Mutating a minibinder against early nodulin-like protein 16

The target is the phytocyanin domain of early nodulin-like protein 16 from Arabidopsis thaliana.

Target sequence: KRWTVGDNKFWNPNINYTIWAQDKHFYLDDWLYFVYERNQYNVIEVNETNYISCNPNNPIANWSRGAGRDLVHLNVTRHYYLISGNGGGCYGGMKLAVLVEK

Starting minibinder sequence: MKSKEELIAEARKVIEQAKAAGASSEVVEDMNGQINSLEQIDSSMPPADAVEVLQDIINDILKLAEKQSEPVAKYLREHKSLFRQAREQYKAQQ

Structure prediction before any mutation:
Amino acid sequence: KRWTVGDNKFWNPNINYTIWAQDKHFYLDDWLYFVYERNQYNVIEVNETNYISCNPNNPIANWSRGAGRDLVHLNVTRHYYLISGNGGGCYGGMKLAVLVEK
Amino acid sequence: MKSKEELIAEARKVIEQAKAAGASSEVVEDMNGQINSLEQIDSSMPPADAVEVLQDIINDILKLAEKQSEPVAKYLREHKSLFRQAREQYKAQQ
Repeated sequence: KRWTVGDNKFWNPNINYTIWAQDKHFYLDDWLYFVYERNQYNVIEVNETNYISCNPNNPIANWSRGAGRDLVHLNVTRHYYLISGNGGGCYGGMKLAVLVEK
Repeated sequence: MKSKEELIAEARKVIEQAKAAGASSEVVEDMNGQINSLEQIDSSMPPADAVEVLQDIINDILKLAEKQSEPVAKYLREHKSLFRQAREQYKAQQ
């Protein structure tokens, strides 16, 4: 399944992605789709500590591809922590934690 | 039918033509980003979902072309055509 993160609000500040995610189940080989204005924000994967602190340093992965339409393949059964590491985005709520099941 | 790799190679050639026609570095970066998104789509994504992502990219290319001079817009429309071909190939898999 492909999930548009934030639905029709997309990847923007002042949206609660914990609420967006809490009624959903994410399974192996699902996809997250991030839609935002190119160069305004980004999509990076960080560890739990840096997710909590909004620290963009030493990311696990940079999922940003340059068009503001980024795809994250959930191909491992673990937690993924995704933030916008620029534009002040994470402090503005641009952070998402998902647990991939099965 | 063209493979995804063949479509990407053709799209990179169109980017070089757009550069030669005066496309700004910002436009070139956007075109490259679109190719990068196409590269991310693999066989694990259901075809209907791939079609939706490709339609978003096609719409972005149209909007970008509307802002450009005709020489550059010509190559952006060629770029869009390659993404439309990719979309149609995924549609055929449904």

Every structure and every change in binding described here is predicted, not measured.

1. Is binding to the target preserved in the Q34W variant? Yes, predicted binding is essentially preserved. Q34, on the binder's helix 2, only grazes the target's loop residue A67, whereas tryptophan rests against it. Binder D56 meanwhile stops leaning on target R69, so gain and loss may cancel. The starting design remains the parent sequence, on which the next step builds.

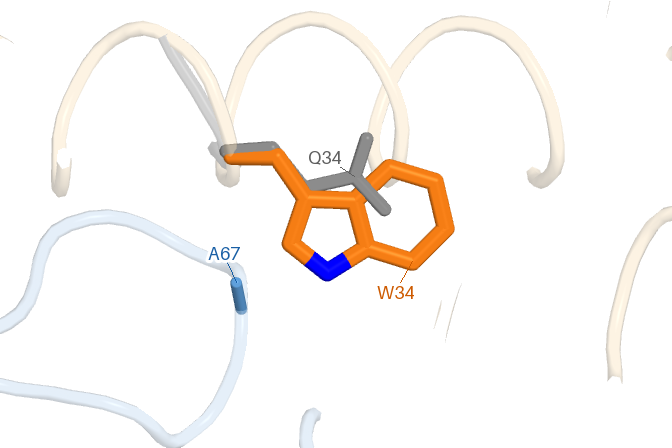
Q34W beside target A67, with the old side chain in gray, the new one in orange and the target in blue. These views use one predicted model apiece and draw its polar contacts as dashes; a bond that most other predictions lack is treated as absent in the text.

2. How do Q34L, N36Y and M45V affect this binder compared with the parent sequence? The variant probably underperforms it by far. In the parent, Q34 grazes target A67, N36 on helix 2 hydrogen-bonds to the backbone of target R65, and loop residue M45 lies against target W31 and L71. The variant cannot be placed reliably on the target, so its contacts are unknown and no single mutation can be blamed.

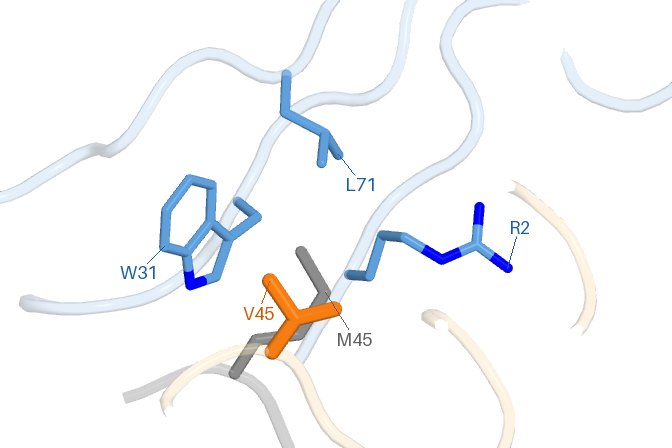
M45V with target R2, W31 and L71.

3. Does E66A confer improved recognition of the target? Yes, predicted recognition improves greatly. Neither glutamate nor alanine at this helix 3 position makes a steady contact with the target. Elsewhere, binder Q40 gains a hydrogen bond to the backbone of target W63, and binder S44 loses its bond to target W31. These contacts do not explain so large a gain, though alanine's preference for helices might help the fold. E66A is carried forward.

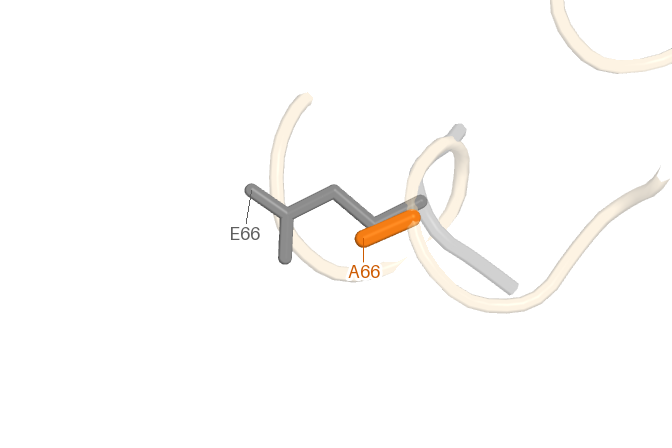
E66A, with no target residue near enough to be drawn.

4. Does D30E compromise recognition of the target? Yes, recognition is predicted to suffer. D30, on the binder's helix 2, lies against target R38 and forms a salt bridge with it. Glutamate keeps the charge and still touches the arginine, but here the bridge is lost. Its extra methylene may place the carboxylate less favorably.

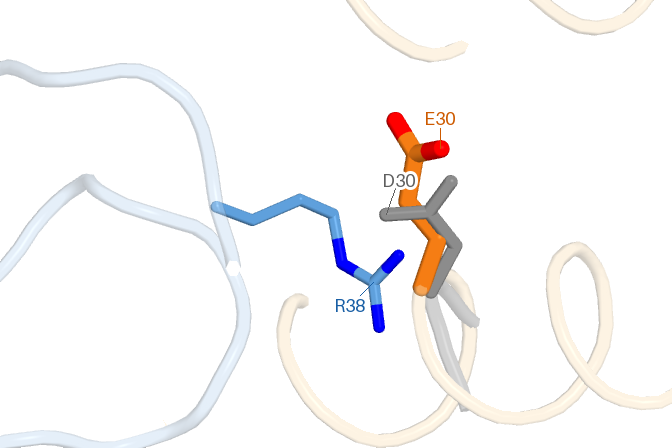
D30E beside target R38.

5. Do N36Q, D42L and D49W make this a weaker binder of the target? Yes, it is predicted to be weaker. Binder position 36 lets go of target R65, and loop position 42 of target W31. On helix 3, W49 lies against target K1, R2 and W31 but cannot form aspartate's salt bridge with R2. The binder shifts, and its S37 loses a hydrogen bond to the backbone of target R69. The added hydrophobic contact apparently fails to repay these losses.

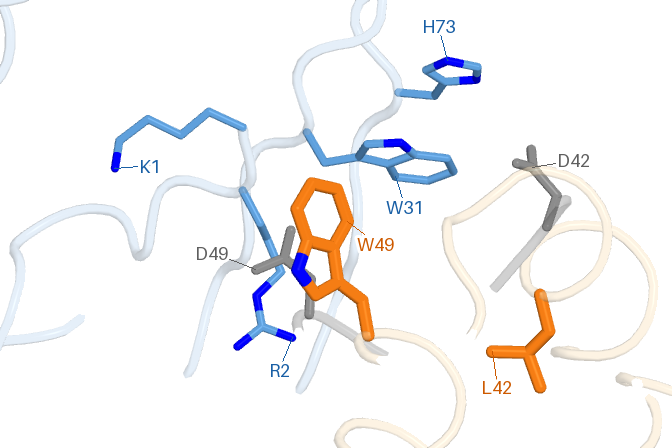
D49W and D42L with target K1, R2, W31 and H73.

6. Does the variant with E16A, D30E and Q40A at least equal the parent sequence? No, it is predicted to fall short. Position 16, on helix 1, has no steady target contact either way, and this time E30 keeps the salt bridge with target R38. On helix 2, A40 still touches target L71 but gives up glutamine's contact with target R65 and its hydrogen bonds to the target backbone at W63 and L71. Binder D49 also loses its bridge to target R2. The cost cannot be assigned to one mutation.

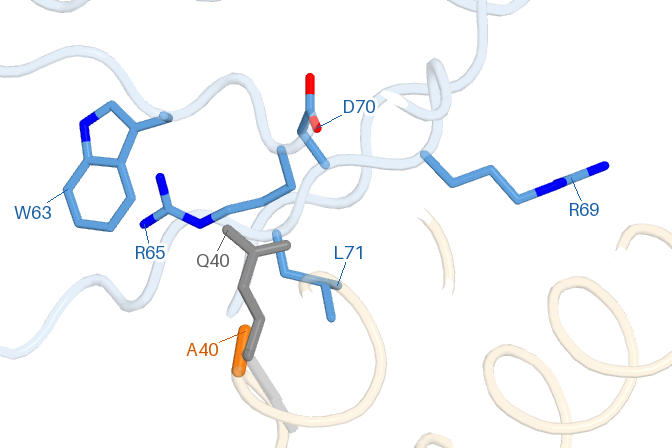
Q40A with target W63, R65, R69, D70 and L71.

7. Is binding preserved with D42W and S44Q? Yes, modelled binding is about the same. W42 loses the aspartate's contact with target W31, while loop position 44 trades a hydrogen bond to target H73 for contact with target E37. The binder sits differently on the target, so the tie says little about how these side chains suit the original arrangement. The parent sequence stays.

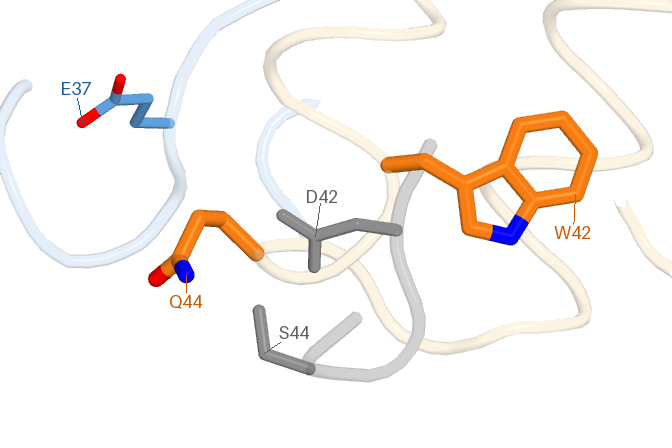
S44Q and D42W with target E37, the old binder overlaid on the new pose.

8. How does the binder fare with E26D, S37T and D42N? It probably outperforms the parent sequence by a wide margin. On helix 2, D26 forms a salt bridge with target R38 where E26 had a backbone hydrogen bond. T37 keeps serine's bond to the backbone of target R69 and also nestles against that residue. N42 stays against target W31 and adds a hydrogen bond to target H73, while binder S44 regains its bond to W31. Any of these could contribute, and all three mutations are carried forward.

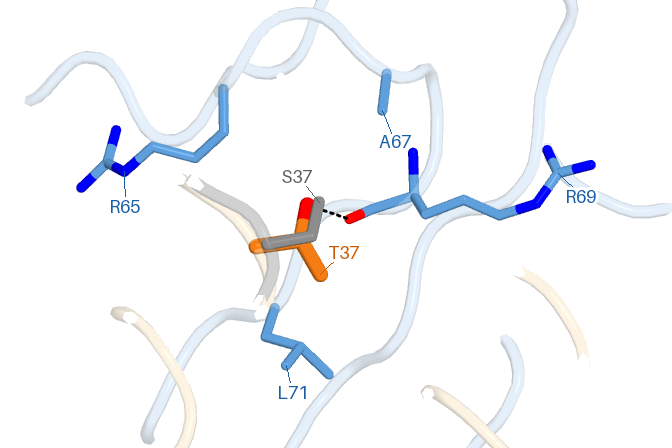
S37T with target R65, A67, R69 and L71.

9. Does D60Y improve recognition of the target? No, predicted recognition worsens sharply. D60, on the binder's helix 3, forms a salt bridge with R69 on a target strand. Tyrosine can lie against the arginine but offers no opposite charge, which probably matters here. Helix 2 is affected too: binder E29 loses its bridge to target R38, and binder N36 its hold on target R65.

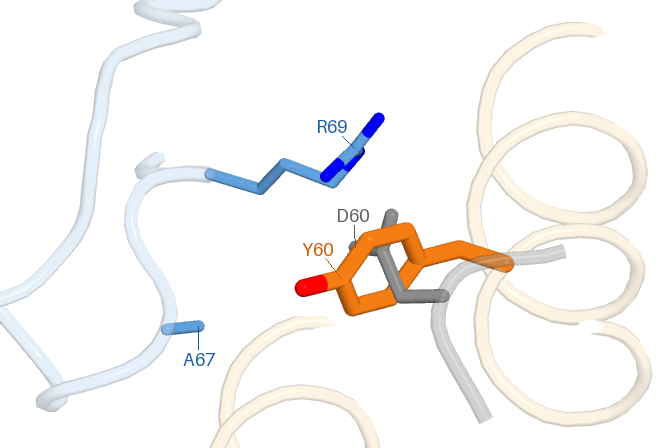
D60Y with target A67 and R69.

10. Do T37A, N42S and Q89I compromise recognition? Yes, severely, according to the prediction. Lacking a hydroxyl, A37 loses the bond to the backbone of target R69 and merely brushes target L71. The shorter S42 retains none of asparagine's contacts with target W31 and H73. Position 89, on helix 4, has no steady target contact before or after, so the other two mutations are the likelier causes.

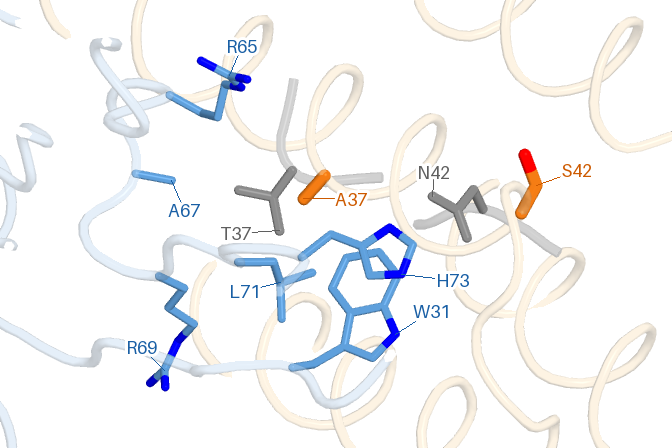
T37A and N42S with target W31, R65, A67, R69, L71 and H73.

11. Do T37D and D49W weaken binding? Yes, computed binding is much weaker. D37 leaves target R69 for a salt bridge with target R65, and W49 exchanges the bridge to target R2 for contact with R2 and W31. The binder shifts, and its D26 and E29 lose their bridges to target R38. A new charge pair seems a poor trade when it comes with the loss of established ones.

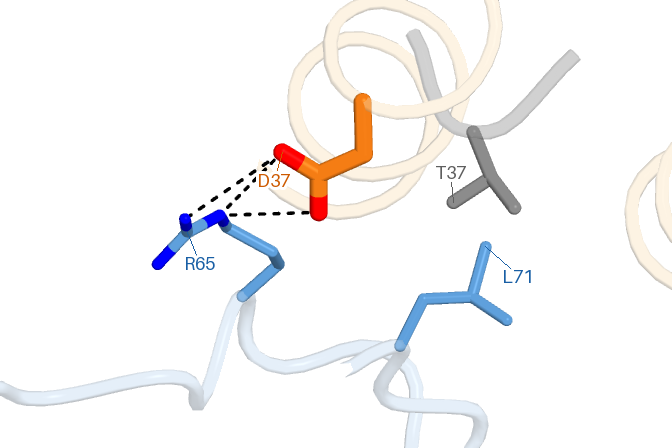
T37D with target R65 and L71, the old binder overlaid on the new pose.

12. If the parent sequence sets the bar, does T37S clear it? No, it is expected to fall far short. Serine keeps the hydrogen bond to the backbone of target R69 but no longer fits against that residue, and binder D30 loses its salt bridge with target R38. This reversal isolates one mutation from step 8 and suggests that threonine's methyl group matters, perhaps by filling space or steadying the hydroxyl.

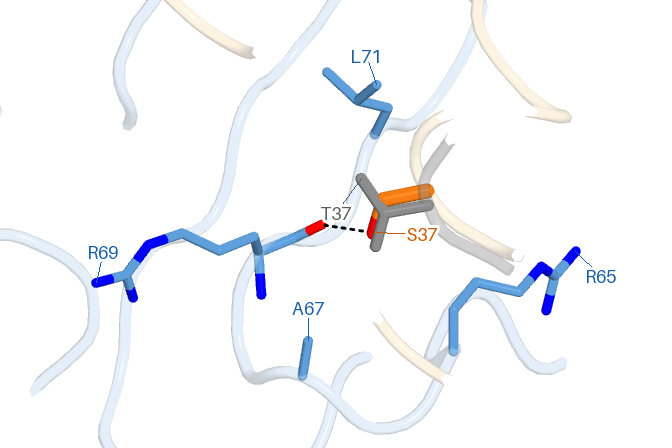
T37S with target R65, A67, R69 and L71.

13. Is binding preserved when T37S is combined with K74Q? No, predicted binding is greatly reduced. Position 74, on helix 4, has no lasting target contact with either side chain. S37 again keeps the hydrogen bond and loses the close fit against target R69. Binder D30 retains its salt bridge this time, which points to the missing methyl group as the shared cause.

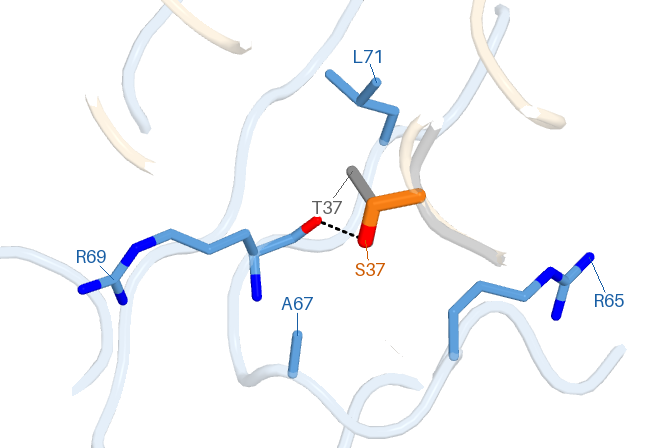
T37S in the variant that also carries K74Q, with target R65, A67, R69 and L71.

14. How do D30W, V53I and D56W compare with the parent sequence? The variant probably does much worse. W30 lies against target R38 and A67 but forfeits the salt bridge. On helix 3, I53 adds target R2 to valine's partners, target Y33 and L71, while W56 replaces a hydrogen bond to Y33 with nonpolar contact to target F10, Y33 and V35. Binder T37 also loses its fit against target R69. Touching more of the target seems not to replace these specific interactions.

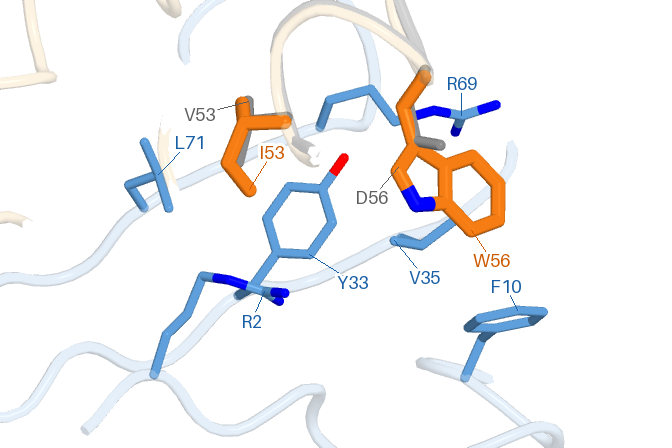
V53I and D56W with target R2, F10, Y33, V35, R69 and L71.

15. Does N36D confer better recognition? No, predicted recognition is about the same. Aspartate stays against target R65 but, lacking asparagine's amide donor, loses the hydrogen bond to its backbone. Binder T37 moves its nonpolar contact from target R69 to L71, binder I41 also meets L71, and binder N42 loses its bond to target H73. The lost bonds may be dispensable, or offset by the gains. The mutation is not kept.

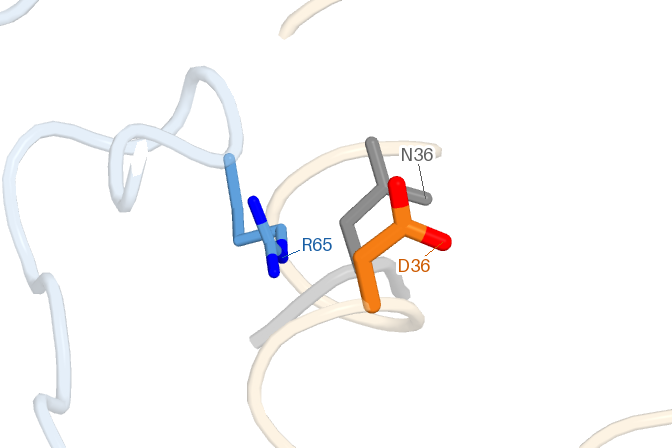
N36D beside target R65.

16. Does V53Y compromise recognition of the target? Yes, the predicted loss is large. Binder V53 sits against Y33 and L71 on the target's strands. With tyrosine, no dependable arrangement of the complex emerges, so there are no new contacts to read. A plausible inference is that the aromatic ring is too large for the space valine fills.

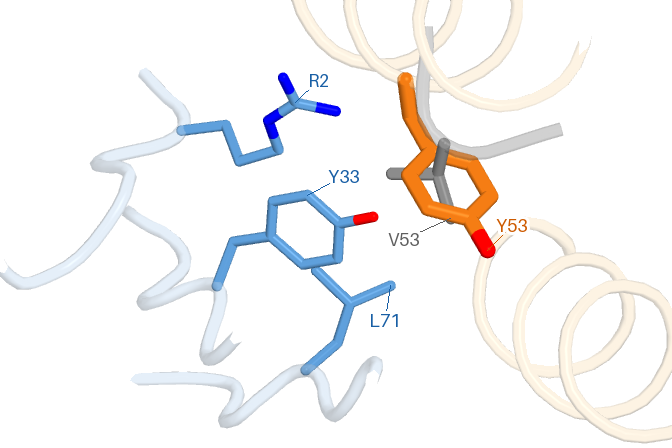
V53Y with target R2, Y33 and L71.

17. Do E29D and Q40A make this a weaker binder? No, it is predicted to be slightly stronger. On helix 2, binder D29 loses glutamate's salt bridge and only skims target R38 and G66. A40 gives up glutamine's hydrogen bonds to the target backbone and just reaches target W31 and L71. Binder S44 gains contact with the target's own D29, but the contacts do not readily explain the improvement. Both mutations are carried forward.

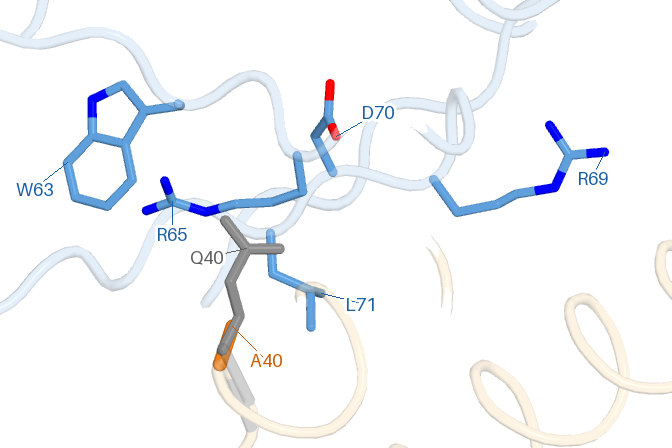
Q40A in the variant that also carries E29D, with target W63, R65, R69, D70 and L71.

18. Is the T37I variant at least as good as the parent sequence? No, it is predicted to fall short. Isoleucine is branched like threonine and rests against target R65 and R69, but it has no hydroxyl to bond with the R69 backbone. Together with the serine variants, this suggests that binder position 37 benefits from both the hydrogen bond and the nonpolar contact.

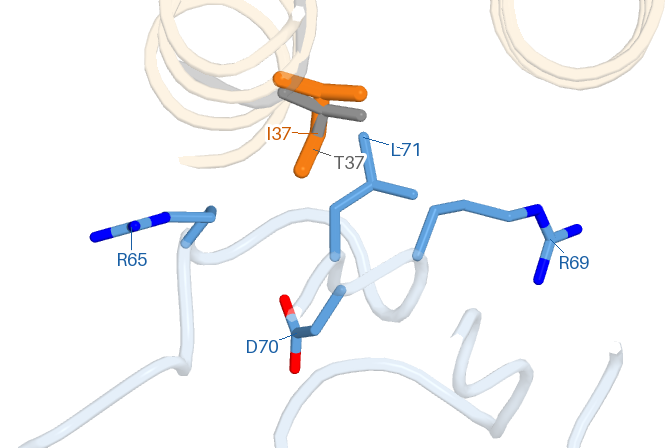
T37I with target R65, R69, D70 and L71.

19. Is binding preserved with D30P and M45L? No, predicted binding drops steeply. In the parent, D30 pairs with target R38 and M45 lies against target W31 and L71, but the variant has no trustworthy placement. Proline removes the charge and may distort helix 2, and branched leucine may fit less well than flexible methionine. This step cannot separate their effects.

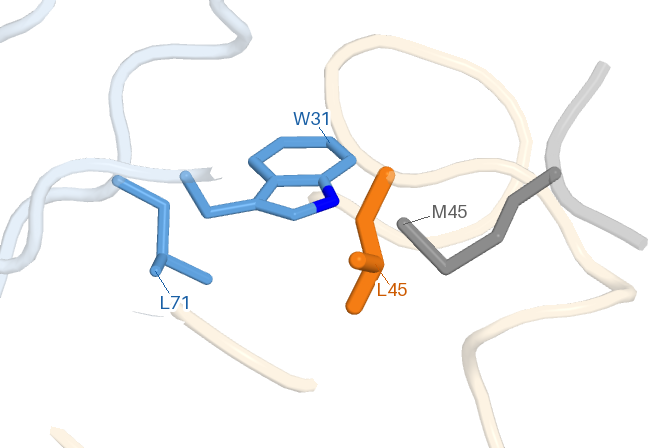
M45L with target W31 and L71, the old binder overlaid on the new pose.

The best design overall is the one from step 17, carrying E26D, E29D, S37T, Q40A, D42N and E66A. It is predicted to bind far better than the start, and its interface is modelled with confidence.

Final sequence: MKSKEELIAEARKVIEQAKAAGASSDVVDDMNGQINTLEAINSSMPPADAVEVLQDIINDILKLAAKQSEPVAKYLREHKSLFRQAREQYKAQQ

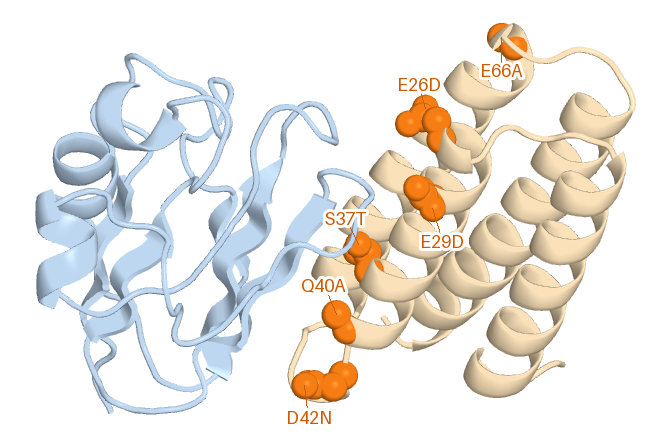
The final complex, with the target in pale blue, the binder in pale orange and the side chains that differ from the start as orange spheres.

The predictions favor a binder that meets this target's arginines with acidic side chains: D26 and D30 for target R38, D49 and E52 for target R2, and D60 for target R69. At binder position 37 they favor threonine, which offers both a hydroxyl for the R69 backbone and a methyl group for close contact.

Moderately sized hydrophobic residues, binder M45 and V53, cover target W31, Y33 and L71. Small polar residues border them, with binder N42 and S44 bonding to target H73 and binder D56 to target Y33, although these three are never mutated alone. Away from the interface, alanine is favored over glutamate at binder position 66. Binder positions 29, 34, 36 and 40 tolerate some change.

The predictions argue against replacing the acids at 30, 49, 56 or 60 with aromatics, lengthening D30, putting tyrosine at 53, or exchanging T37 for any of the alternatives tried.